Client: My target is a flavin reductase from Micromonospora. Which site are we looking at?

Consultant: A surface made of several helices and a neighbouring loop. The structures are computed, and every verdict on binding comes from a predicted interface score, not a measurement.

Client: Here is the target: MPATRWRTRGGPPVAHTATGPSWRCDACGQDWPCPALRAIPTDAARRATLIPEFSRITRRAIRDLRGRPGGPDPVAVVRRFLWFLPLTDEEARAIALRLR

And the starting antibody Fv: VH: EVQLVQSGAEVKKPGASVKVSCKASGYTFDGYYTHWVRQAPGQGLEWIGGILLWIDFTKYRRKFQGRVTMTADTSTSTVYMELSSLRSEDTAVYYCTRVMLTVITRAIDYWGQGTLVTVSS VL: DVQVTQSPSSLSASVGDRVTITCRSSQSLINYNGANVLSWYLHKPGKAPQLLIYGASTRASGVPDRFSGSGSGTDFTLTISSLQPEDFATYYCLQQKSYPGTFGQGTKVEIK

This is the structural model for those sequences.
Amino acid sequence: MPATRWRTRGGPPVAHTATGPSWRCDACGQDWPCPALRAIPTDAARRATLIPEFSRITRRAIRDLRGRPGGPDPVAVVRRFLWFLPLTDEEARAIALRLR
Amino acid sequence: EVQLVQSGAEVKKPGASVKVSCKASGYTFDGYYTHWVRQAPGQGLEWIGGILLWIDFTKYRRKFQGRVTMTADTSTSTVYMELSSLRSEDTAVYYCTRVMLTVITRAIDYWGQGTLVTVSS
Amino acid sequence: DVQVTQSPSSLSASVGDRVTITCRSSQSLINYNGANVLSWYLHKPGKAPQLLIYGASTRASGVPDRFSGSGSGTDFTLTISSLQPEDFATYYCLQQKSYPGTFGQGTKVEIK
């Protein structure tokens, strides 16, 4: 899974990974991407490498999460899995439609 | 080095259309928003619309809806803005722009040189 | 649409003066990440605009220290601590928190 590339800084490497359908972090049990993963610094070059991979992950996550009672709408999923982009509401909606 | 090079000045009659090109270089073209901004003589800056290439997202200011079309050609790293049904108040310098995204915010960090479009009878 | 209003519309100043320009938004410009989506631009006739400040207070690369931005939410200020000859221009704020992006009306800074 591409998520193993997103190790936290400091201390021994800890793999904060997840797979569907729940998308909970294997290391800490929180909704993935977890706070430890989201804290990794992201510059422009790193964002460029993240976009193709996290677009694929987001597509899977939308399928996994949207059909649940009380589950988040696709926009909330986009904001969660593309946390490194400062999306407007309209951009998040467009991405959710594109990635379905 | 980031560059946005626009096509040359245009003179048009009312009712015609104009298509301005903007060739981007020095960056990963399809990973950035391109926005168009204009300035009519004696007026301030006015946002027209924008395009996000990797998801074909396009948004226009309401006053231009139906008259403006923005498209892109990734093979040539070129964005186009076409404005139809031109009026004299469309006389302006038209700028293409790159929108920089930081982790939490955004801004226009590079501007093209501008394209003067003059609409006169 | 988000309204953004600058004041003053123009001002006259001498080299060395401290200049303050304000920008007011009809809605908070703080996005869900907690950042202000407000930027400031300098524009001289015949040239493309130039980014000065983004995120309300962060200077863009290569912008001199005399330019600073402050404020949050709905009220923002651009300050030029000691006006230089090259600073005579029109200044704009821009909000991009929501579409359509909207510029302030501009503030023309003229030599006294």

Consultant: I mark the binder's heavy and light chains H: and L:, and leave target residues unprefixed. Numbering is sequential along each chain.

Client: What about V to T at position H:103?

Consultant: H:V103, in CDR-H3, only grazes T42, R47, F84 and P86. Threonine is superior by the score and is kept. It brushes the same residues except F84, so the contacts don't explain the gain.

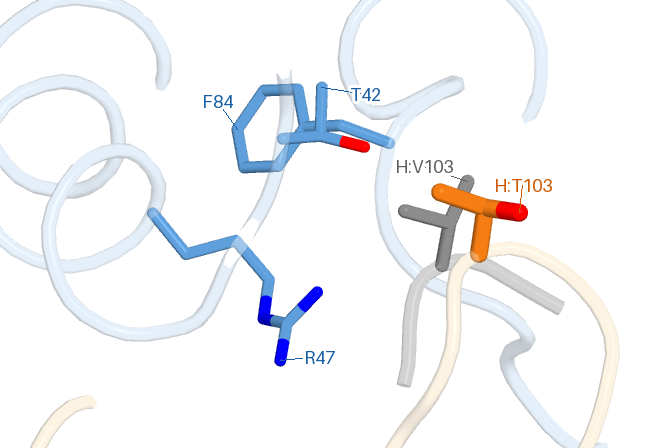
V to T at position H:103 near T42, R47 and F84, with the old side chain gray, the new orange and target residues blue. Dashes in these pictures mark polar contacts in a single prediction; some don't hold up in repeat predictions, and the text doesn't count them.

Client: And Y to K at position L:99?

Consultant: This CDR-L3 tyrosine lies against E90 and E91 and hydrogen-bonds to E91. The mutation is far inferior by the score. Lysine cannot be placed reliably; apparently a positive charge near these glutamates is no substitute for the ring and hydroxyl.

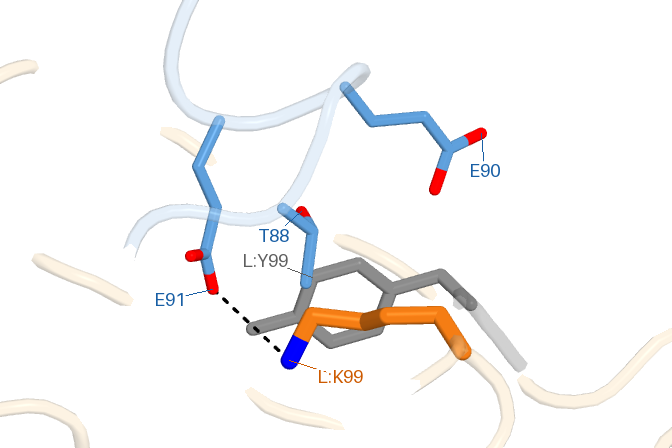
Y to K at position L:99, with T88, E90 and E91.

Client: How about W to Y at position H:54 with D to Q at position H:56?

Consultant: In CDR-H2, H:W54 rests on I51 and L85, while H:D56 forms a salt bridge with R98. By the score, the pair is about level with the best design so far, which stays. Tyrosine meets I51 and P52, and glutamine touches R98 without pairing charges.

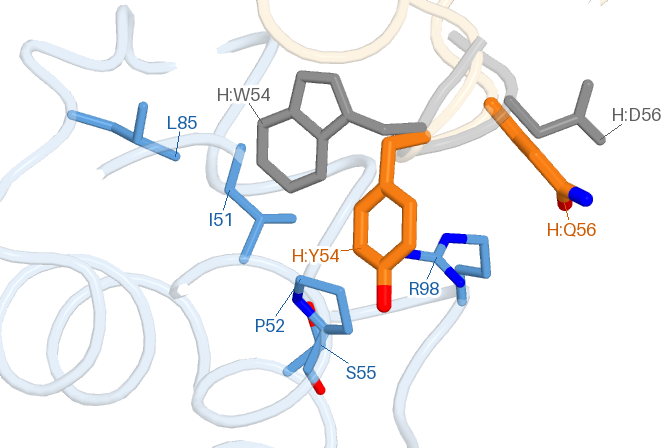
W to Y at position H:54 and D to Q at position H:56, with I51, P52, L85 and R98.

Client: What does R to K at position H:106 do?

Consultant: From CDR-H3, H:R106 makes a salt bridge with E91 and a hydrogen bond to the P86 backbone. Lysine is inferior by the score. It keeps the bridge and touches P86, and H:T28 gains contact with A48, but the hydrogen bond goes. Arginine's broad tip probably serves both partners better.

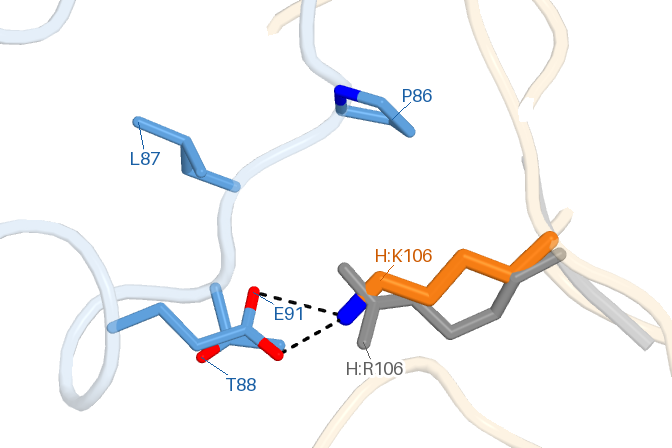
R to K at position H:106, with P86, L87, T88 and E91.

Client: And Y to S at position L:32?

Consultant: L:Y32, in CDR-L1, leans on R79 and hydrogen-bonds to the L85 backbone. The score is essentially unchanged, so tyrosine stays. Serine makes no lasting contact, suggesting those interactions add little here.

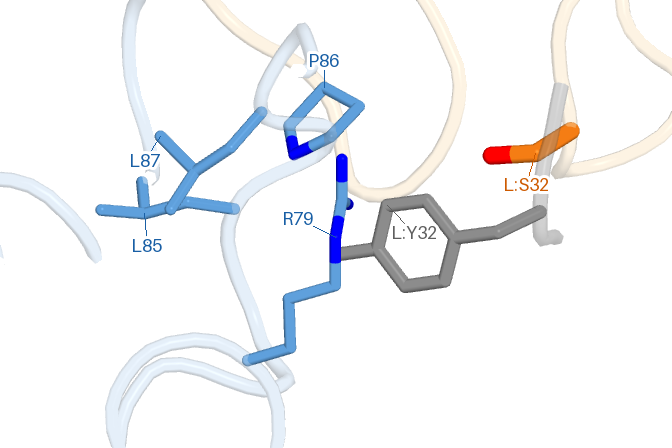
Y to S at position L:32, with R79, L85, P86 and L87.

Client: What about D to G at position H:56?

Consultant: That aspartate lies against R98 and pairs with its charge. Glycine roughly ties by the score and is not adopted. It loses steady contact with the target, so this salt bridge seems dispensable.

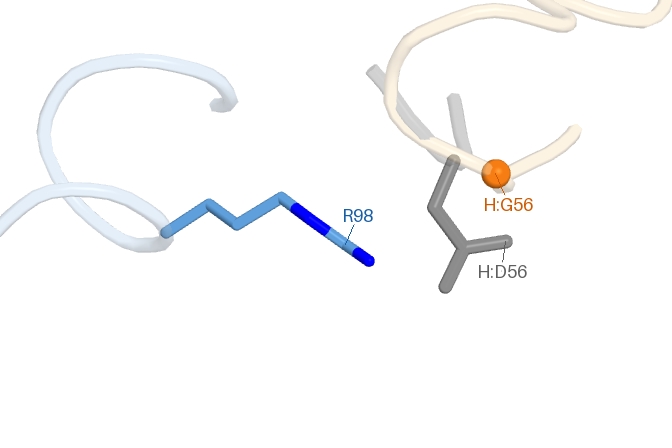
D to G at position H:56, with R98.

Client: And R to Y at position H:106?

Consultant: The arginine links E91 and the P86 backbone. By the score, tyrosine is far inferior. It touches both and hydrogen-bonds to E91, but the salt bridge and backbone bond vanish, and H:L101 loses contact with P86. As with lysine, the likely trouble is doing only part of arginine's job.

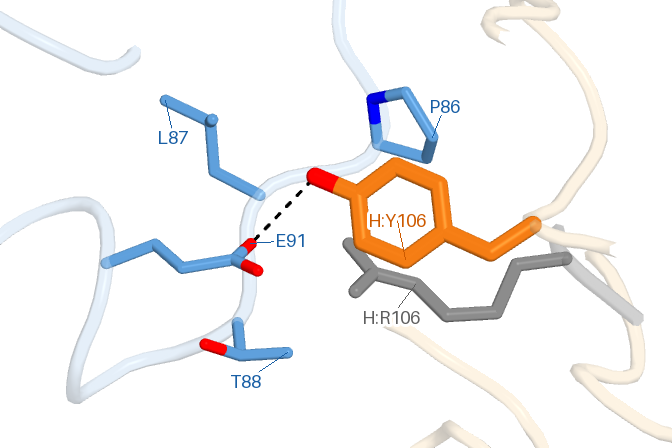
R to Y at position H:106, with P86, L87, T88 and E91.

Client: How does W to L at position H:54 fare?

Consultant: Tryptophan contacts I51 and L85. Leucine is superior by the score and joins the best design so far. It settles against A48 and I51, where a smaller hydrophobic side chain may fit the helix more comfortably.

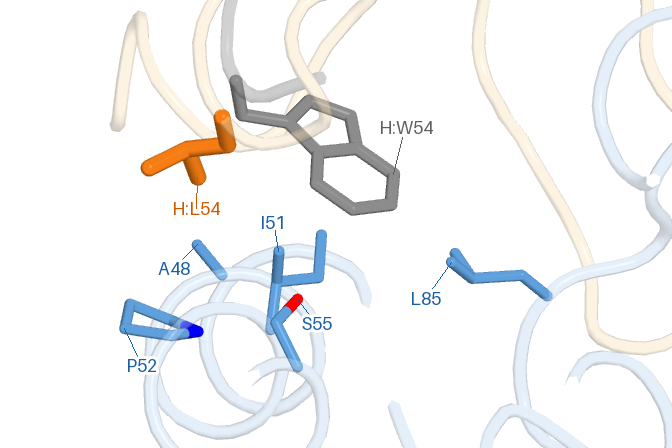
W to L at position H:54, with A48, I51 and L85.

Client: What about L to M at position H:54 with T to D at position H:103?

Consultant: H:L54 sits on A48 and I51; H:T103 skims T42, R47, F84 and P86. This step is far inferior by the score. Methionine retains only I51, and aspartate just brushes P86. H:I55 loses a backbone hydrogen bond with R98, though L:Y32 gains a bond to the L87 backbone. Poorer packing or an unpaired charge could be responsible.

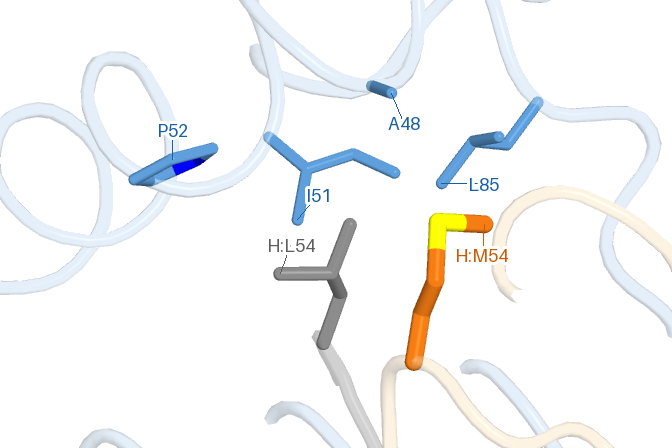
L to M at position H:54, with A48, I51, P52 and L85.

Client: And Y to D at position H:32 with T to V at position H:103?

Consultant: H:Y32, in CDR-H1, rests on A44, and H:T103 has those same faint contacts. Together the mutations are superior by the score, and both carry forward. H:D32 forms a salt bridge with R47, while the restored valine grazes T42 and W83 through P86. The H:G31 backbone now bonds to R47, H:T28 reaches A44, and H:I55 meets I51. Engaging R47 plausibly helps, but this step cannot separate the mutations.

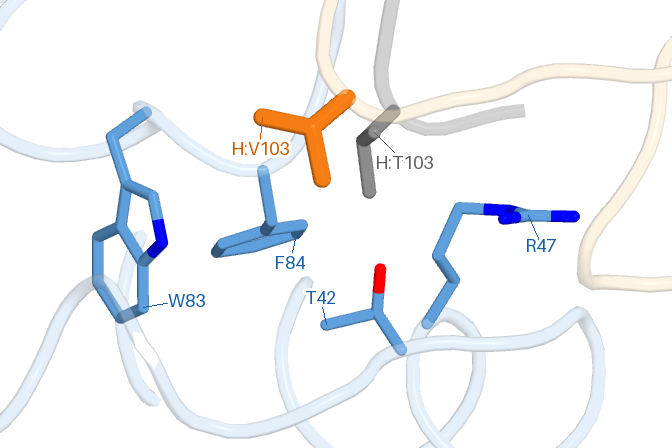
T to V at position H:103, with T42, R47, W83 and F84.

Client: What happens with Y to V at position L:99?

Consultant: Here the tyrosine contacts T88 and E91, hydrogen-bonding to the latter. Valine comes out far inferior by the score. It touches T88 and E90 and makes a backbone hydrogen bond with E90, but no longer engages E91, probably being too short and lacking a hydroxyl.

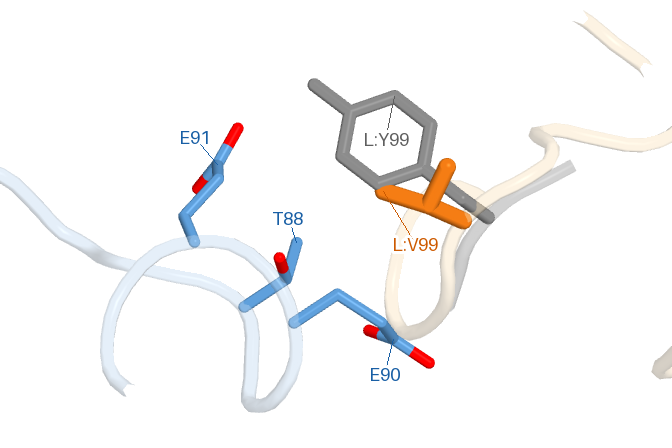
Y to V at position L:99, with T88, E90 and E91.

Client: And D to Y at position H:32 with K to R at position L:97?

Consultant: H:D32 pairs with R47, while L:K97, in CDR-L3, scarcely reaches T88. The combination is far inferior by the score. Arginine gains a salt bridge with D89, and tyrosine returns to A44. R47 loses its links to H:D32 and H:G31, and H:T28 leaves A44 and A45. That disruption is the likelier cause, though the mutations come together.

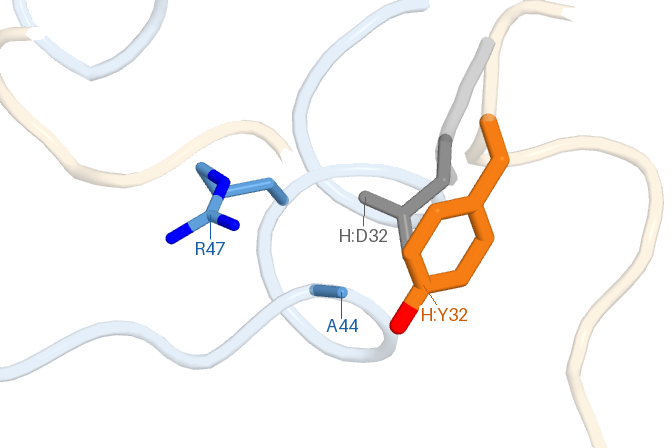
D to Y at position H:32, with A44 and R47.

Client: How about N to K at position L:33?

Consultant: This CDR-L1 asparagine has only a glancing contact with P86. By the score, lysine is superior, and it is kept. It hydrogen-bonds to the backbones of W83 and L85, presumably because its length brings a donor within reach of their carbonyls.

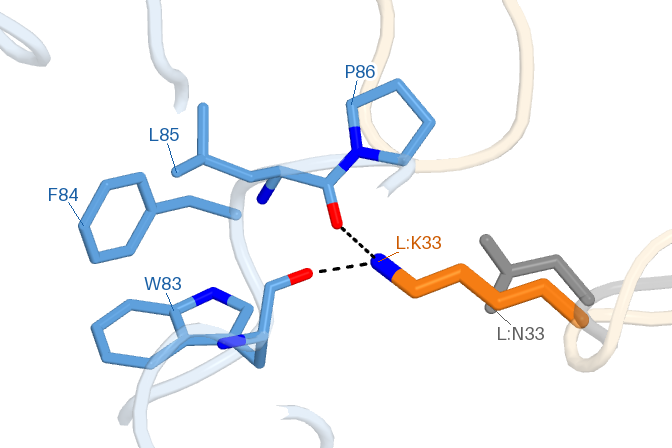
N to K at position L:33, with W83, F84, L85 and P86.

Client: And L to F at position H:54 with Q to Y at position L:96?

Consultant: H:L54 covers A48 and I51; L:Q96, in CDR-L3, grazes T88. The result is far inferior by the score. Phenylalanine keeps only I51, and tyrosine still just grazes T88. H:T28 loses A44 and A45, and H:G31 its bond to R47, so added bulk at either position may shift the binder.

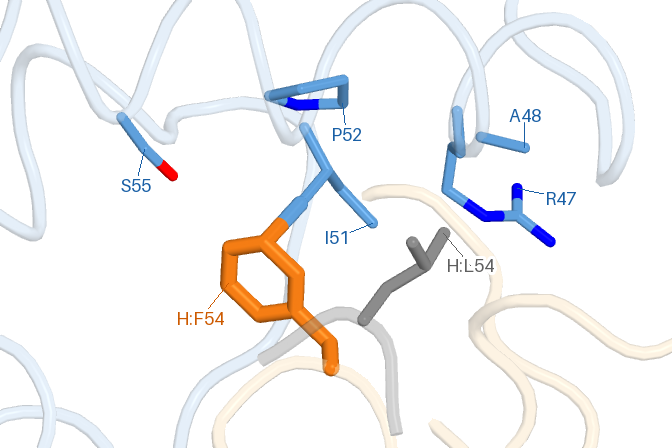
L to F at position H:54, with R47, A48 and I51.

Client: What about L to K at position H:101?

Consultant: This CDR-H3 leucine nestles against R47 and P86, with a backbone hydrogen bond to R47. Lysine is far inferior by the score. That bond and the P86 contact survive, but the packing against R47 goes, as do the H:T28 and H:G31 contacts along that helix. A positive charge beside R47 is probably unwelcome.

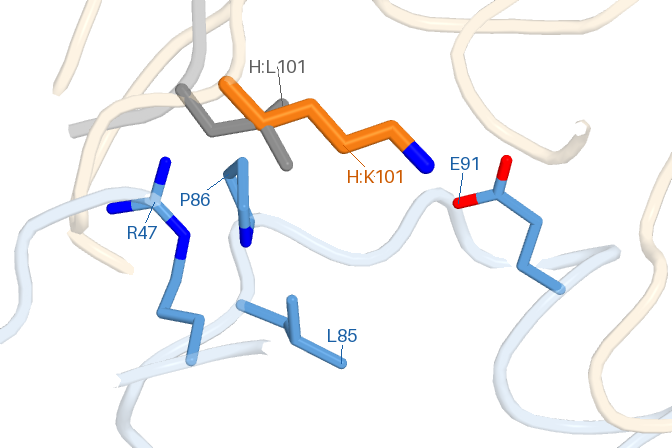
L to K at position H:101, with R47, L85, P86 and E91.

Client: And K to R at position L:97 alone?

Consultant: The lysine lightly touches T88. Arginine is about even by the score and is not kept. Its salt bridge with D89 brings no evident benefit. This points to losing H:D32 as the problem in the earlier pair, although that design lacks L:K33.

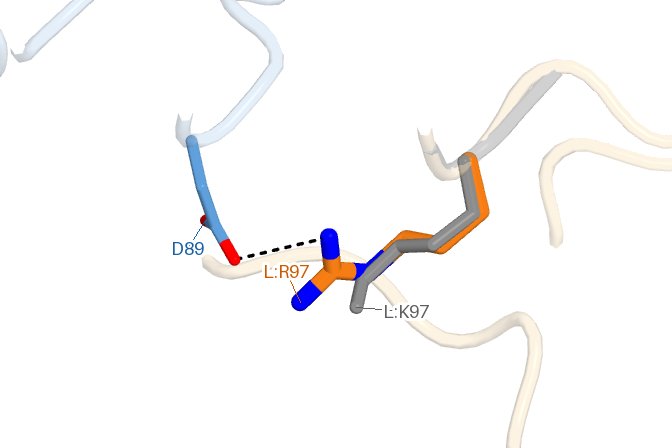
K to R at position L:97, with D89.

Client: What about Q to Y at position L:96 alone?

Consultant: The glutamine skims T88. Tyrosine is inferior by the score. It also skims T88, but H:R106 loses its bond to the P86 backbone, suggesting an indirect cost. The larger drop alongside H:F54 implies that phenylalanine adds harm there.

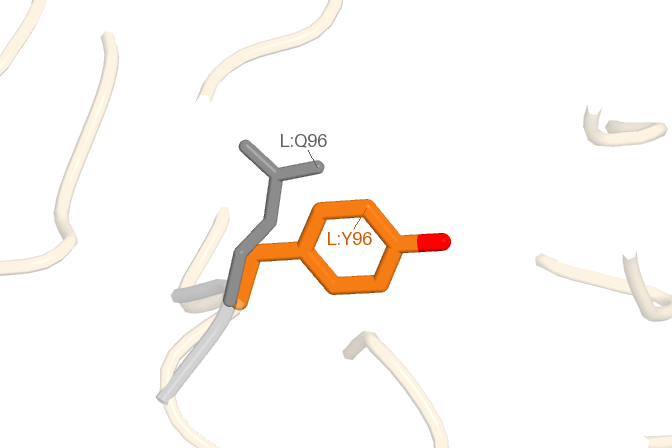
Q to Y at position L:96, with no target residue near enough to draw.

Client: Which design is best overall?

Consultant: This one: VH: EVQLVQSGAEVKKPGASVKVSCKASGYTFDGDYTHWVRQAPGQGLEWIGGILLLIDFTKYRRKFQGRVTMTADTSTSTVYMELSSLRSEDTAVYYCTRVMLTVITRAIDYWGQGTLVTVSS VL: DVQVTQSPSSLSASVGDRVTITCRSSQSLINYKGANVLSWYLHKPGKAPQLLIYGASTRASGVPDRFSGSGSGTDFTLTISSLQPEDFATYYCLQQKSYPGTFGQGTKVEIK

It differs from the start by Y to D at position H:32, W to L at position H:54 and N to K at position L:33. It is far superior to the start by the score, with a confidently predicted interface.

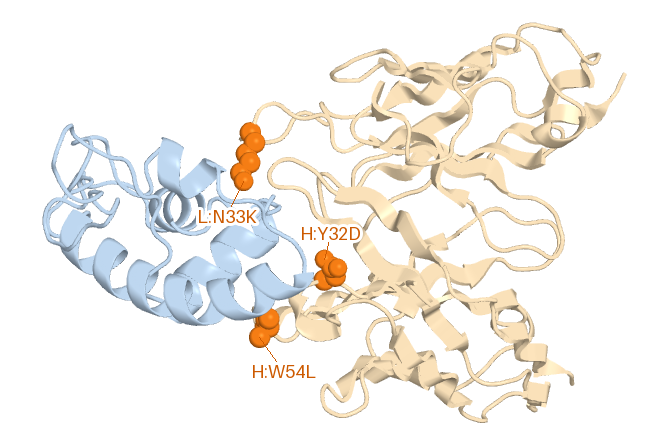
The whole final complex, target pale blue and binder pale orange, with side chains that differ from the start as orange spheres.

Client: What does this target want from a binder?

Consultant: The predictions favor engaging E91 with tyrosine at L:99 and arginine at H:106, which also bonds to the P86 backbone. Around R47, they favor aspartate at H:32 and hydrophobic leucine at H:101. Leucine at H:54 suits A48 and I51, and lysine at L:33 reaches the loop backbone. H:Y33, H:F57 and H:K59 also contact the E90 and E91 patch, but their importance is untested.

Not every contact counts: losing H:D56 or L:Y32, or adding a bridge to D89, changes little. The predictions argue against replacing H:R106 or L:Y99, putting a positive charge at H:101, or introducing bulky rings at H:54 or L:96.